Engineer: What makes this site a hard one for a binder?

Analyst: It asks for several kinds of chemistry at once. A greasy strand edge is flanked by basic side chains, a nearby loop presents exposed tyrosines, and a helix start adds a lysine close to acids. A binder has to bury the grease, meet the tyrosines and keep its charges matched, all on one small face.

Engineer: The target is a putative Fe-Mo cluster-binding NifX family protein from Desulfallaceae, possibly just one domain of it. The binder is a nanobody. These are the two starting sequences, each numbered sequentially along its chain.

Target: MKIALPHEYGYINQHFGRSKEFIIVELDEGQIANKRIVSAEQLQHNHEGLAGLLKGEQVDTVIVGGIGARALEPLKANGMQVVTGVSGKIDEVVIKFARGQLPTGSEACCSHHHGEHGHGCSH
Starting binder: QVQLVESGGGLVQPGGSLRLSCAASRSISSNNAAGWYRQAPGKERESVASHTPNGLELYADSVKGRFTISRDNAKNTVYLQMNSLKPEDTAVYYCTTYDPSTKRPSWGQGTQVTVSS

Computed backbone of the complex, before any changes:
């Protein structure tokens, strides 16, 4: 299984749509079999482009901090599971996910209030 | 405030090796990430290697298996061992560290690596 995490200096980037890079981790029976950096440098705020990048890497699950509904929808449409509301060091998050210890929520964190495009979520 | 100074760049033939060093002006906490980025002329700066706070080593696909990041905490130094160099590795290489307490990265001035026959 392959997971993707938006990455910033060893931590999960809390803004999925602004992330310049992702860590792709391949898990085999709960163990890290492979890990690498994938650039998203020219894809900021391009929600379909980001989903296409991760689909092309054969990602099964995306683990994020904040994510807006417009970014979340293309990921789900491409058959990826999304785990939201996650923060912290990449390696700790990967271990928790492999042990089934992360929350399983997939809702967008942004408010559905009209006219609100808050930066507390990756949008 | 940490100052970072890179060294070890230069001109090398394809297939050659270089070892970059990044000396920090003071001790770097084990909780600080360290990394190497590069920028070729006319291109965006890209991540090459990262050493996470808990010691995970991460590499771009283009350098995986050829480059190795390491740290020597006793010398306050971060290294990038570059083997099997290719012309497409030609760039200015930057060292960076990230201190979560300040939430700001520190960057070196860069060292030029040129791979040419």
């Amino acid at each position: 299984m392959k997971i993707a995490l938006p990455h910033e200096y060893g931590y999960i980037n809390q803004h999925f749509g602004r992330s310049k890079e992702f860590i792709i981790v391949e898990l085999d029976e709960g163990q890290i079999a492979n890990k690498r950096i994938v650039s998203a440098e020219q894809l900021q705020h391009n929600h379909e482009g980001l989903a296409g990048l991760l689909k092309g890497e054969q990602v099964d699950t995306v683990i994020v901090g904040g994510i807006g509904a417009r970014a979340l929808e293309p990921l789900k449409a491409n058959g990826m599971q999304v785990v939201t509301g996650v923060s912290g060091k990449i390696d700790e998050v990967v271990i928790k996910f492999a042990r089934g210890q992360l929350p399983t929520g997939s809702e967008a964190c942004c408010s559905h209030h009209h006219g609100e495009h808050g930066h507390g979520c990756s949008h | 405030q940490v100052q970072l100074v890179e060294s070890g760049g230069g001109l090398v033939q394809p297939g050659g090796s270089l070892r970059l060093s990044c000396a920090a002006s003071r001790s770097i906490s084990s909780n600080n990430a360290a990394g190497w980025y590069r920028q070729a002329p006319g291109k965006e700066r890209e991540s090459v290697a990262s050493h996470t706070p808990n010691g995970l080593e991460l590499y771009a696909d283009s350098v995986k298996g050829r480059f190795t990041i390491s740290r020597d905490n006793a010398k306050n130094t971060v290294y990038l061992q570059m083997n099997s160099l290719k012309p497409e590795d030609t760039a200015v290489y930057y060292c960076t560290t990230y201190d979560p307490s300040t939430k700001r990265p520190s960057w070196g001035q860069g060292t030029q690596v040129t791979v040419s026959s």

Analyst: Every structure and every outcome we discuss is computed, not measured. On the target, the strand residues are I23, K35, R36 and I37, the loop is Y9, G10 and Y11, and the helix start brings K89, I90 and D91.

Engineer: The first trial is S50E/L58G, both in CDR2. Would it disrupt binding to the target?

Analyst: Yes, binding is predicted to be badly disrupted, and the starting design stays the best. Binder L58 lies against target I23, K35 and I37, while S50 only grazes H7 and I37. With both changed, the model finds no reliable placement. Glycine gives up the greasy side chain, which probably hurts, but the pair doesn't show how much E50 adds.

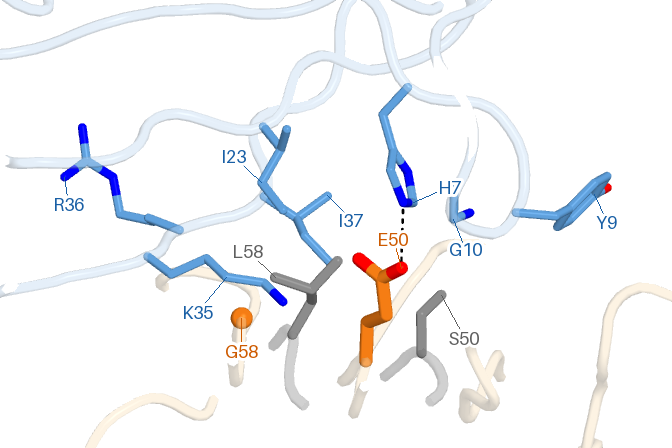
Close-up of S50E/L58G, with old side chains in gray, new ones in orange and target residues, including I23, K35 and I37, in blue. Dashes in these pictures mark polar contacts in a single prediction; a bond that most other predictions lack is treated as absent in the text.

Engineer: Next is Y98H/P105L in CDR3. Does this variant retain less predicted affinity than the best design so far?

Analyst: Yes, it is predicted to retain far less, so it is dropped. Y98 and P105 both rest on target Y9, and neither replacement has a dependable contact in the model. Histidine is smaller and more polar than tyrosine, which may weaken the contact with Y9. Leucine is still greasy, so its share of the loss is unclear.

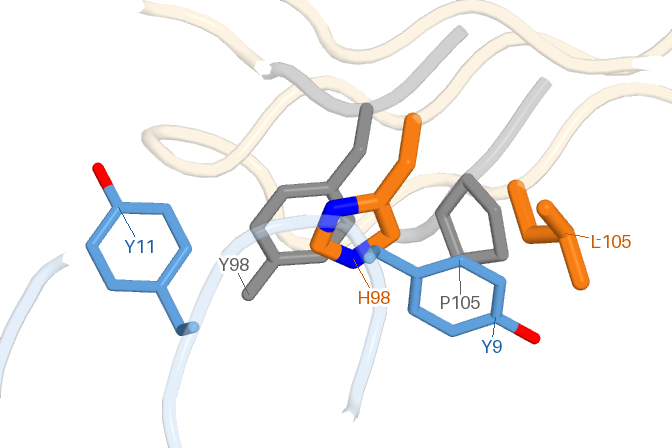
Close-up of Y98H/P105L beside target Y9 and Y11.

Engineer: Now a single CDR2 mutation, E57T. Is it predicted to bind more tightly or more loosely than the best design so far?

Analyst: More loosely, by a plain margin, so E57 stays for now. E57 makes only slight contact with target K35, and T57 has no pose the model trusts. Losing a negative charge beside a lysine may cost some attraction.

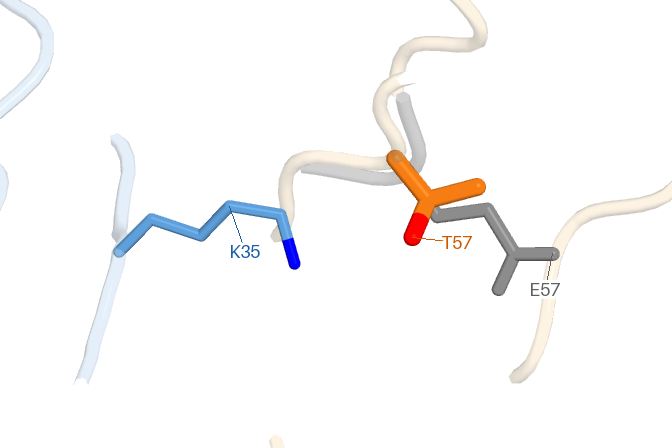
Close-up of E57T beside target K35.

Engineer: How would you describe the impact of A33S, in CDR1, on binding?

Analyst: Positive, most likely: the prediction is plainly better, and S33 is carried forward. A33 simply touches target Y9. S33 is still small, but its side chain hydrogen-bonds to the backbone of Y9, a polar link alanine can't make. That is the likely source of the gain.

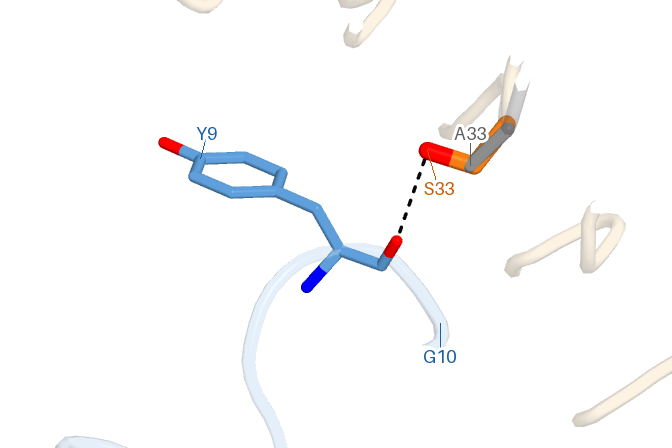
Close-up of A33S beside target Y9 and G10.

Engineer: Would S33A/N54F disrupt binding? It returns position 33 to alanine and changes CDR2.

Analyst: Yes, severely, according to the prediction, and the best design so far is unchanged. S33 loses its hydrogen bond to Y9. N54 touches D91 and hydrogen-bonds to K89, D91 and E92, and phenylalanine can't replace those bonds. Since A33 alone merely takes us back to the starting design, a plain step down, N54F probably accounts for much of the larger drop.

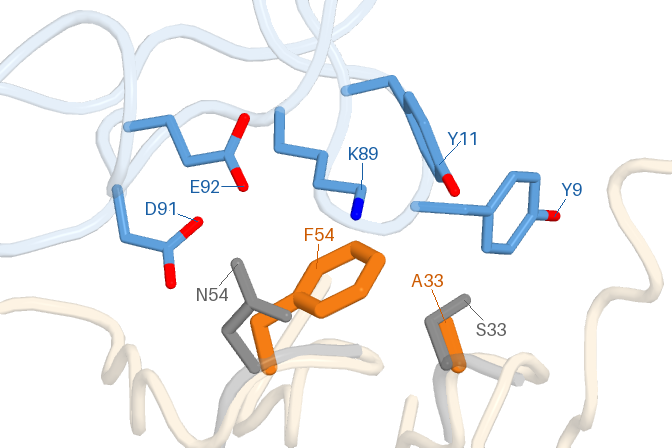
Close-up of S33A/N54F, with target Y9, K89, D91 and E92 among the residues drawn.

Engineer: Does the N54I/Y59L variant, again in CDR2, retain less predicted affinity than the best design so far?

Analyst: Yes, much less in the prediction, and it is set aside. Isoleucine, like phenylalanine, offers no side-chain hydrogen bonds to K89, D91 and E92. Y59 pairs with target I37 backbone to backbone, and the model gives no trustworthy view of L59. The two effects can't be separated here.

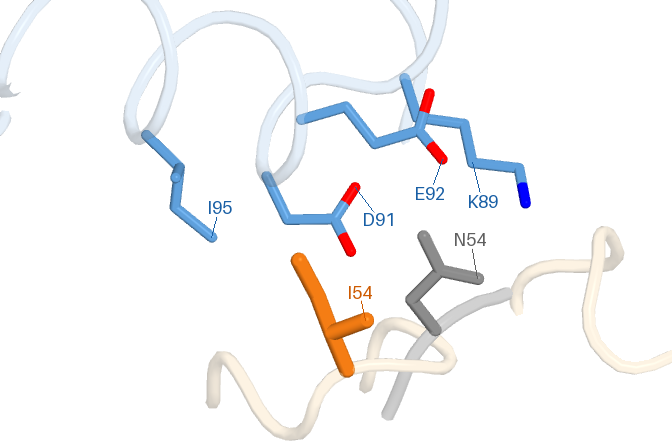
Close-up of N54I beside target K89, D91 and E92.

Engineer: And Y59S/Y98H, one mutation in CDR2 and one in CDR3: tighter or looser in the prediction?

Analyst: Looser, by a large margin, so both tyrosines stay. Y59 holds the backbone pairing with I37, and Y98 now lies against both Y9 and Y11. Both replacements are smaller and more polar, which may suit these contacts poorly. Y98H has now appeared in two failing pairs, though never alone.

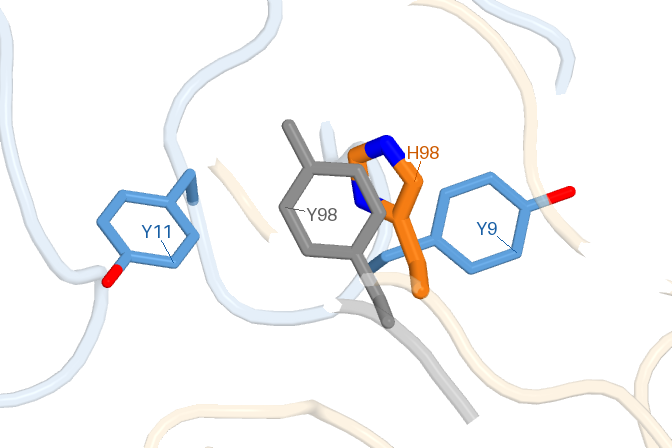
Close-up of Y98H beside target Y9 and Y11.

Engineer: What impact does E57Y/P105Y have on binding?

Analyst: Negative, most likely, and strongly so; neither mutation is kept. E57 sits lightly by K35, while P105 rests on Y9. The prediction places neither new tyrosine with confidence. Both are much bulkier than what they replace, so crowding is a fair guess, but the pair hides which one matters more.

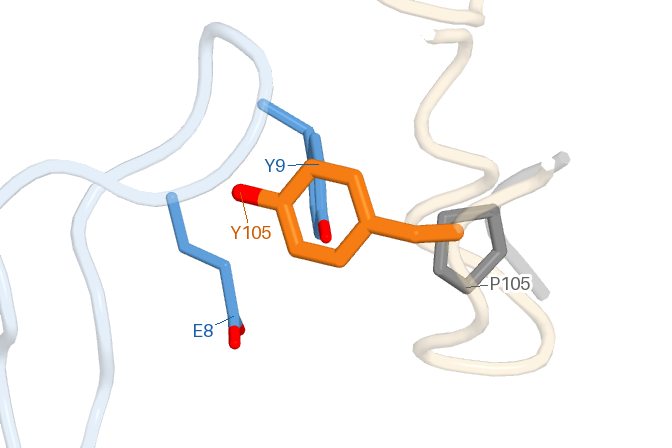
Close-up of P105Y, laid onto the earlier design's pose, beside target E8 and Y9.

Engineer: Would P100F in CDR3 disrupt binding to the target?

Analyst: Yes, it is predicted to do so heavily, and P100 remains. Proline 100 rests against target Y11. Phenylalanine could in principle stack on a tyrosine, yet the model finds no convincing placement for it. Its larger size may not fit the space, and as this is a single mutation, the loss is its own.

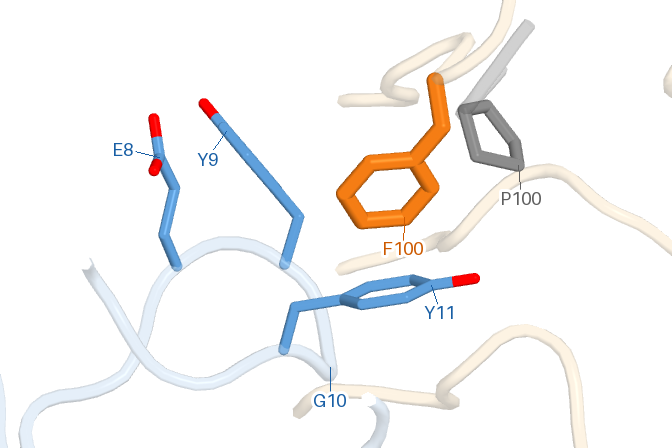
Close-up of P100F, with target Y9, G10 and Y11 among the residues drawn.

Engineer: Does P53Y/P100V, which changes a proline in CDR2 and one in CDR3, retain less predicted affinity?

Analyst: Yes, far less, so the best design so far keeps both prolines. P53 touches Y11 and K89, and P100 touches Y11, so both mutations alter the surface facing the same tyrosine. Neither new contact can be read with confidence. The contacts don't say which change does the damage.

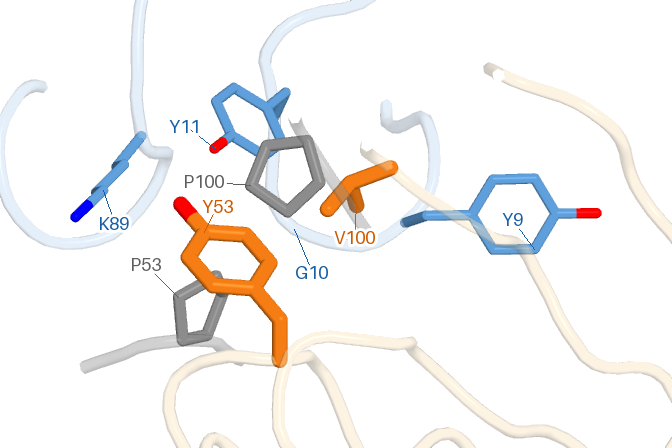
Close-up of P53Y/P100V beside target Y9, G10, Y11 and K89.

Engineer: Is S33G/P53N, in CDR1 and CDR2, predicted to bind more tightly or more loosely?

Analyst: Much more loosely, and it is rejected. Glycine has no side chain to make the hydrogen bond from S33 to the Y9 backbone. Asparagine swaps proline's nonpolar surface, which lies against Y11 and K89, for a polar one. Either could contribute, and the pair leaves their shares open.

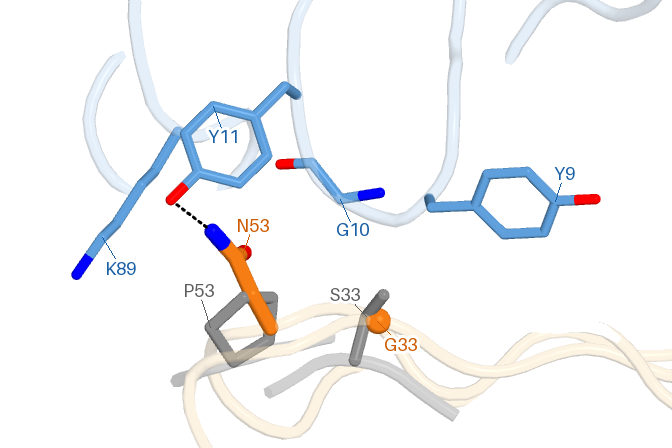
Close-up of S33G/P53N beside target Y9, G10, Y11 and K89.

Engineer: How about the impact of L56M/E57T, two neighbors in CDR2?

Analyst: Positive, most likely, by a plain margin, and both mutations are carried forward. M56 keeps the contacts L56 had with K35 and D91. T57 now hydrogen-bonds to K35 through its backbone, which may offset the lost charge. Elsewhere, binder N31 gains hydrogen bonds to Y11 and K89, while E44 loses its contact with Q42. E57T alone was predicted to be worse in the starting design, so its value seems to depend on its surroundings.

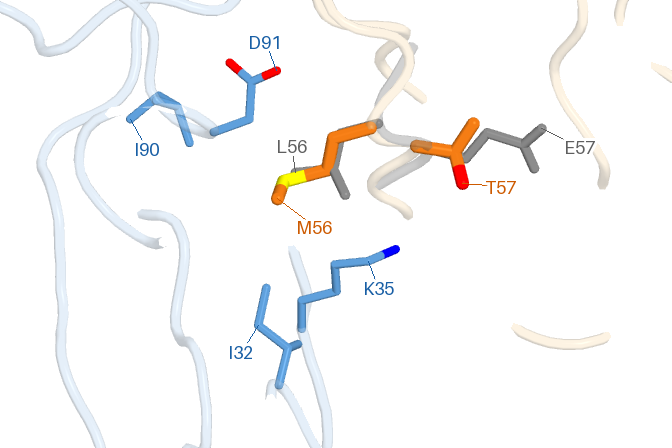
Close-up of L56M/E57T, with target K35, I90 and D91 among the residues drawn.

Engineer: Would S33I in CDR1 disrupt binding to the target?

Analyst: Yes, drastically, in the prediction, and S33 stays. Isoleucine can't make the side-chain hydrogen bond to the Y9 backbone, and it is far bulkier than serine. Both probably count against it, and no partner mutation clouds the result.

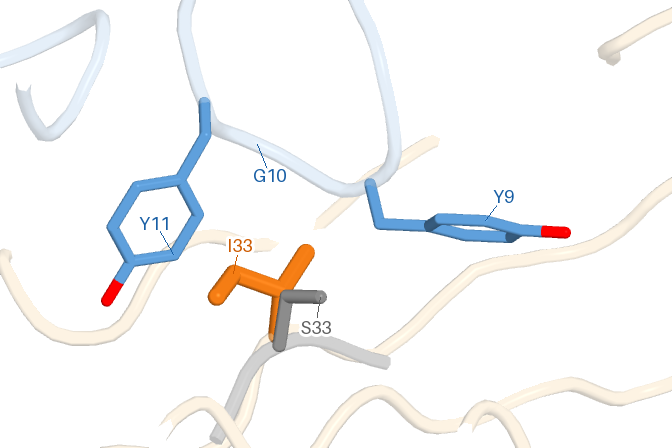
Close-up of S33I beside target Y9, G10 and Y11.

Engineer: Does S50Y/T52Q, in CDR2, retain less predicted affinity than the best design so far?

Analyst: Yes, plainly less, and it isn't kept, although the local contacts grow. Y50 reaches H7, Y9 and I37 where S50 made only light contact, and Q52 sits more firmly on G10 than T52. In exchange, P53 loses its contact with Y11, and N54 loses its hydrogen bond to E92. The larger side chains may be displacing useful neighbors.

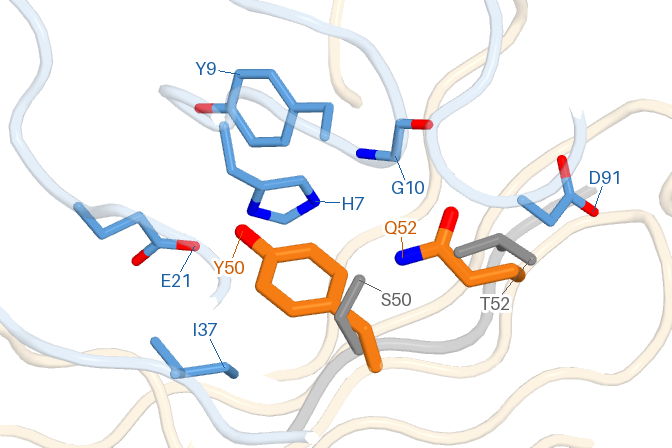
Close-up of S50Y/T52Q, with target H7, Y9, G10 and I37 among the residues drawn.

Engineer: Now N54G in CDR2 with K103R in CDR3. Is it predicted to be tighter or looser?

Analyst: Tighter, by a plain margin, and it becomes the best design so far. N54 touches D91 and hydrogen-bonds to D91 and E92; G54 keeps a link to D91 through its backbone. T52 and P53 now touch G10, and M56 gains a backbone hydrogen bond to D91. Glycine's small size may allow this closer fit. Position 103 has no steady target contact before or after, so any role for K103R is unexplained.

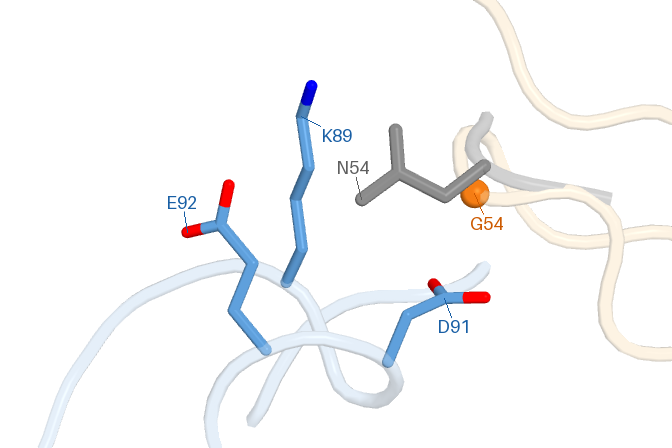
Close-up of N54G beside target K89, D91 and E92.

Engineer: What is the impact of G54D/G55S, side by side in CDR2?

Analyst: Negative, most likely, and large, so both glycines stay. G54 bonds to D91 through its backbone, and G55 only skims D91. An aspartate here puts a negative charge next to the acidic D91, so repulsion is a likely factor. The part played by S55 can't be separated.

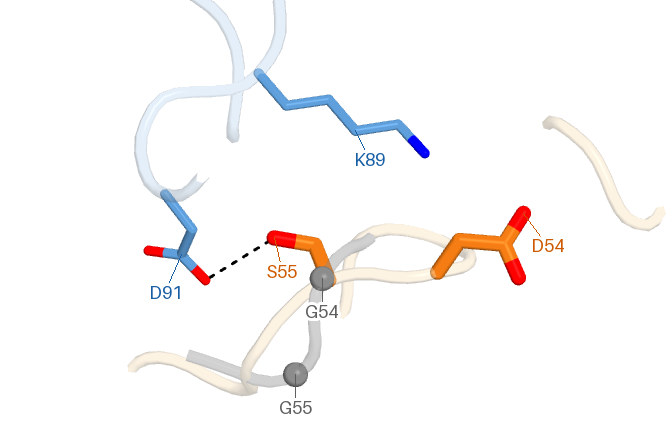
Close-up of G54D/G55S beside target K89 and D91.

Engineer: Would T52G in CDR2 disrupt binding?

Analyst: Yes, to a plain degree in the prediction, and T52 is retained. T52 rests on G10 and hydrogen-bonds to D91. G52 has no steady contact with the target, and the loss of both interactions probably explains the decline.

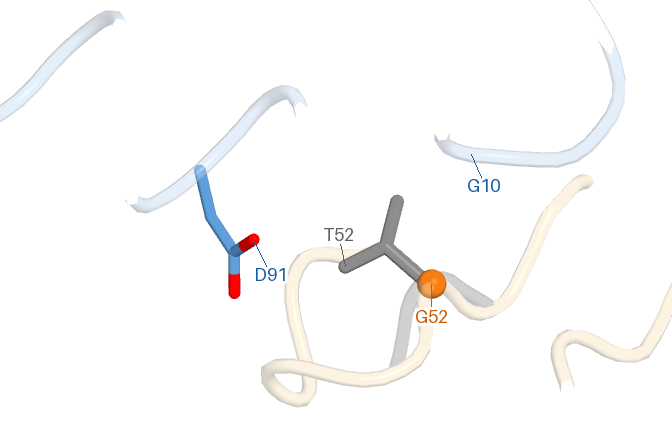
Close-up of T52G beside target G10 and D91.

Engineer: Which design comes out best overall?

Analyst: The one carrying A33S, L56M/E57T and N54G/K103R. It is predicted to be far better than the starting design, with moderate confidence in its interface.

Final binder: QVQLVESGGGLVQPGGSLRLSCAASRSISSNNSAGWYRQAPGKERESVASHTPGGMTLYADSVKGRFTISRDNAKNTVYLQMNSLKPEDTAVYYCTTYDPSTRRPSWGQGTQVTVSS

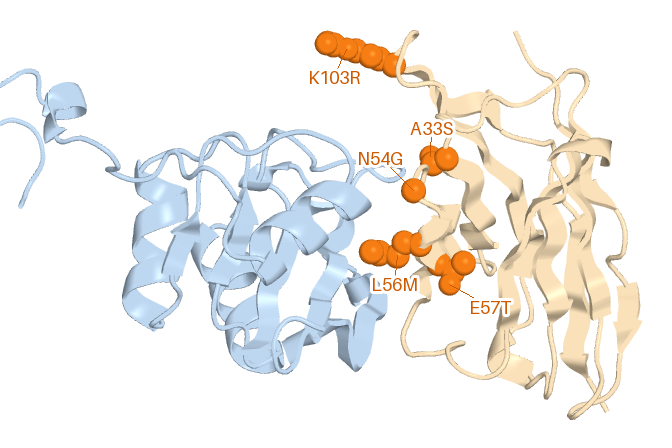
The whole final complex, with the target in pale blue, the binder in pale orange and the side chains that differ from the start as orange spheres.

Engineer: So what does this target want from a binder?

Analyst: Near Y9, the predictions favor a small side chain at 33 that can hydrogen-bond: serine beats alanine, and isoleucine fails alone. Around Y9 and Y11 they favor keeping Y98 and the prolines at 53, 100 and 105. Only P100F was tested singly there, so the other positions carry more doubt.

Beside D91, glycine at 54 does best, though it arrived with K103R. Bulky, greasy or acidic replacements there all came in losing pairs. Threonine at 52 earns its place by touching G10 and bonding to D91.

Along the strand, the model favors greasy L58 against I23 and I37, and Y59 for its backbone pairing with I37, though neither was tested alone. M56 and T57 work as a pair near K35. D61 also forms a salt bridge with R36, and K64 hydrogen-bonds to N34 and K35; neither was varied.

What to avoid, on these predictions, is bulk in the tight spots, new acid beside D91, and judging a mutation by its added contacts alone.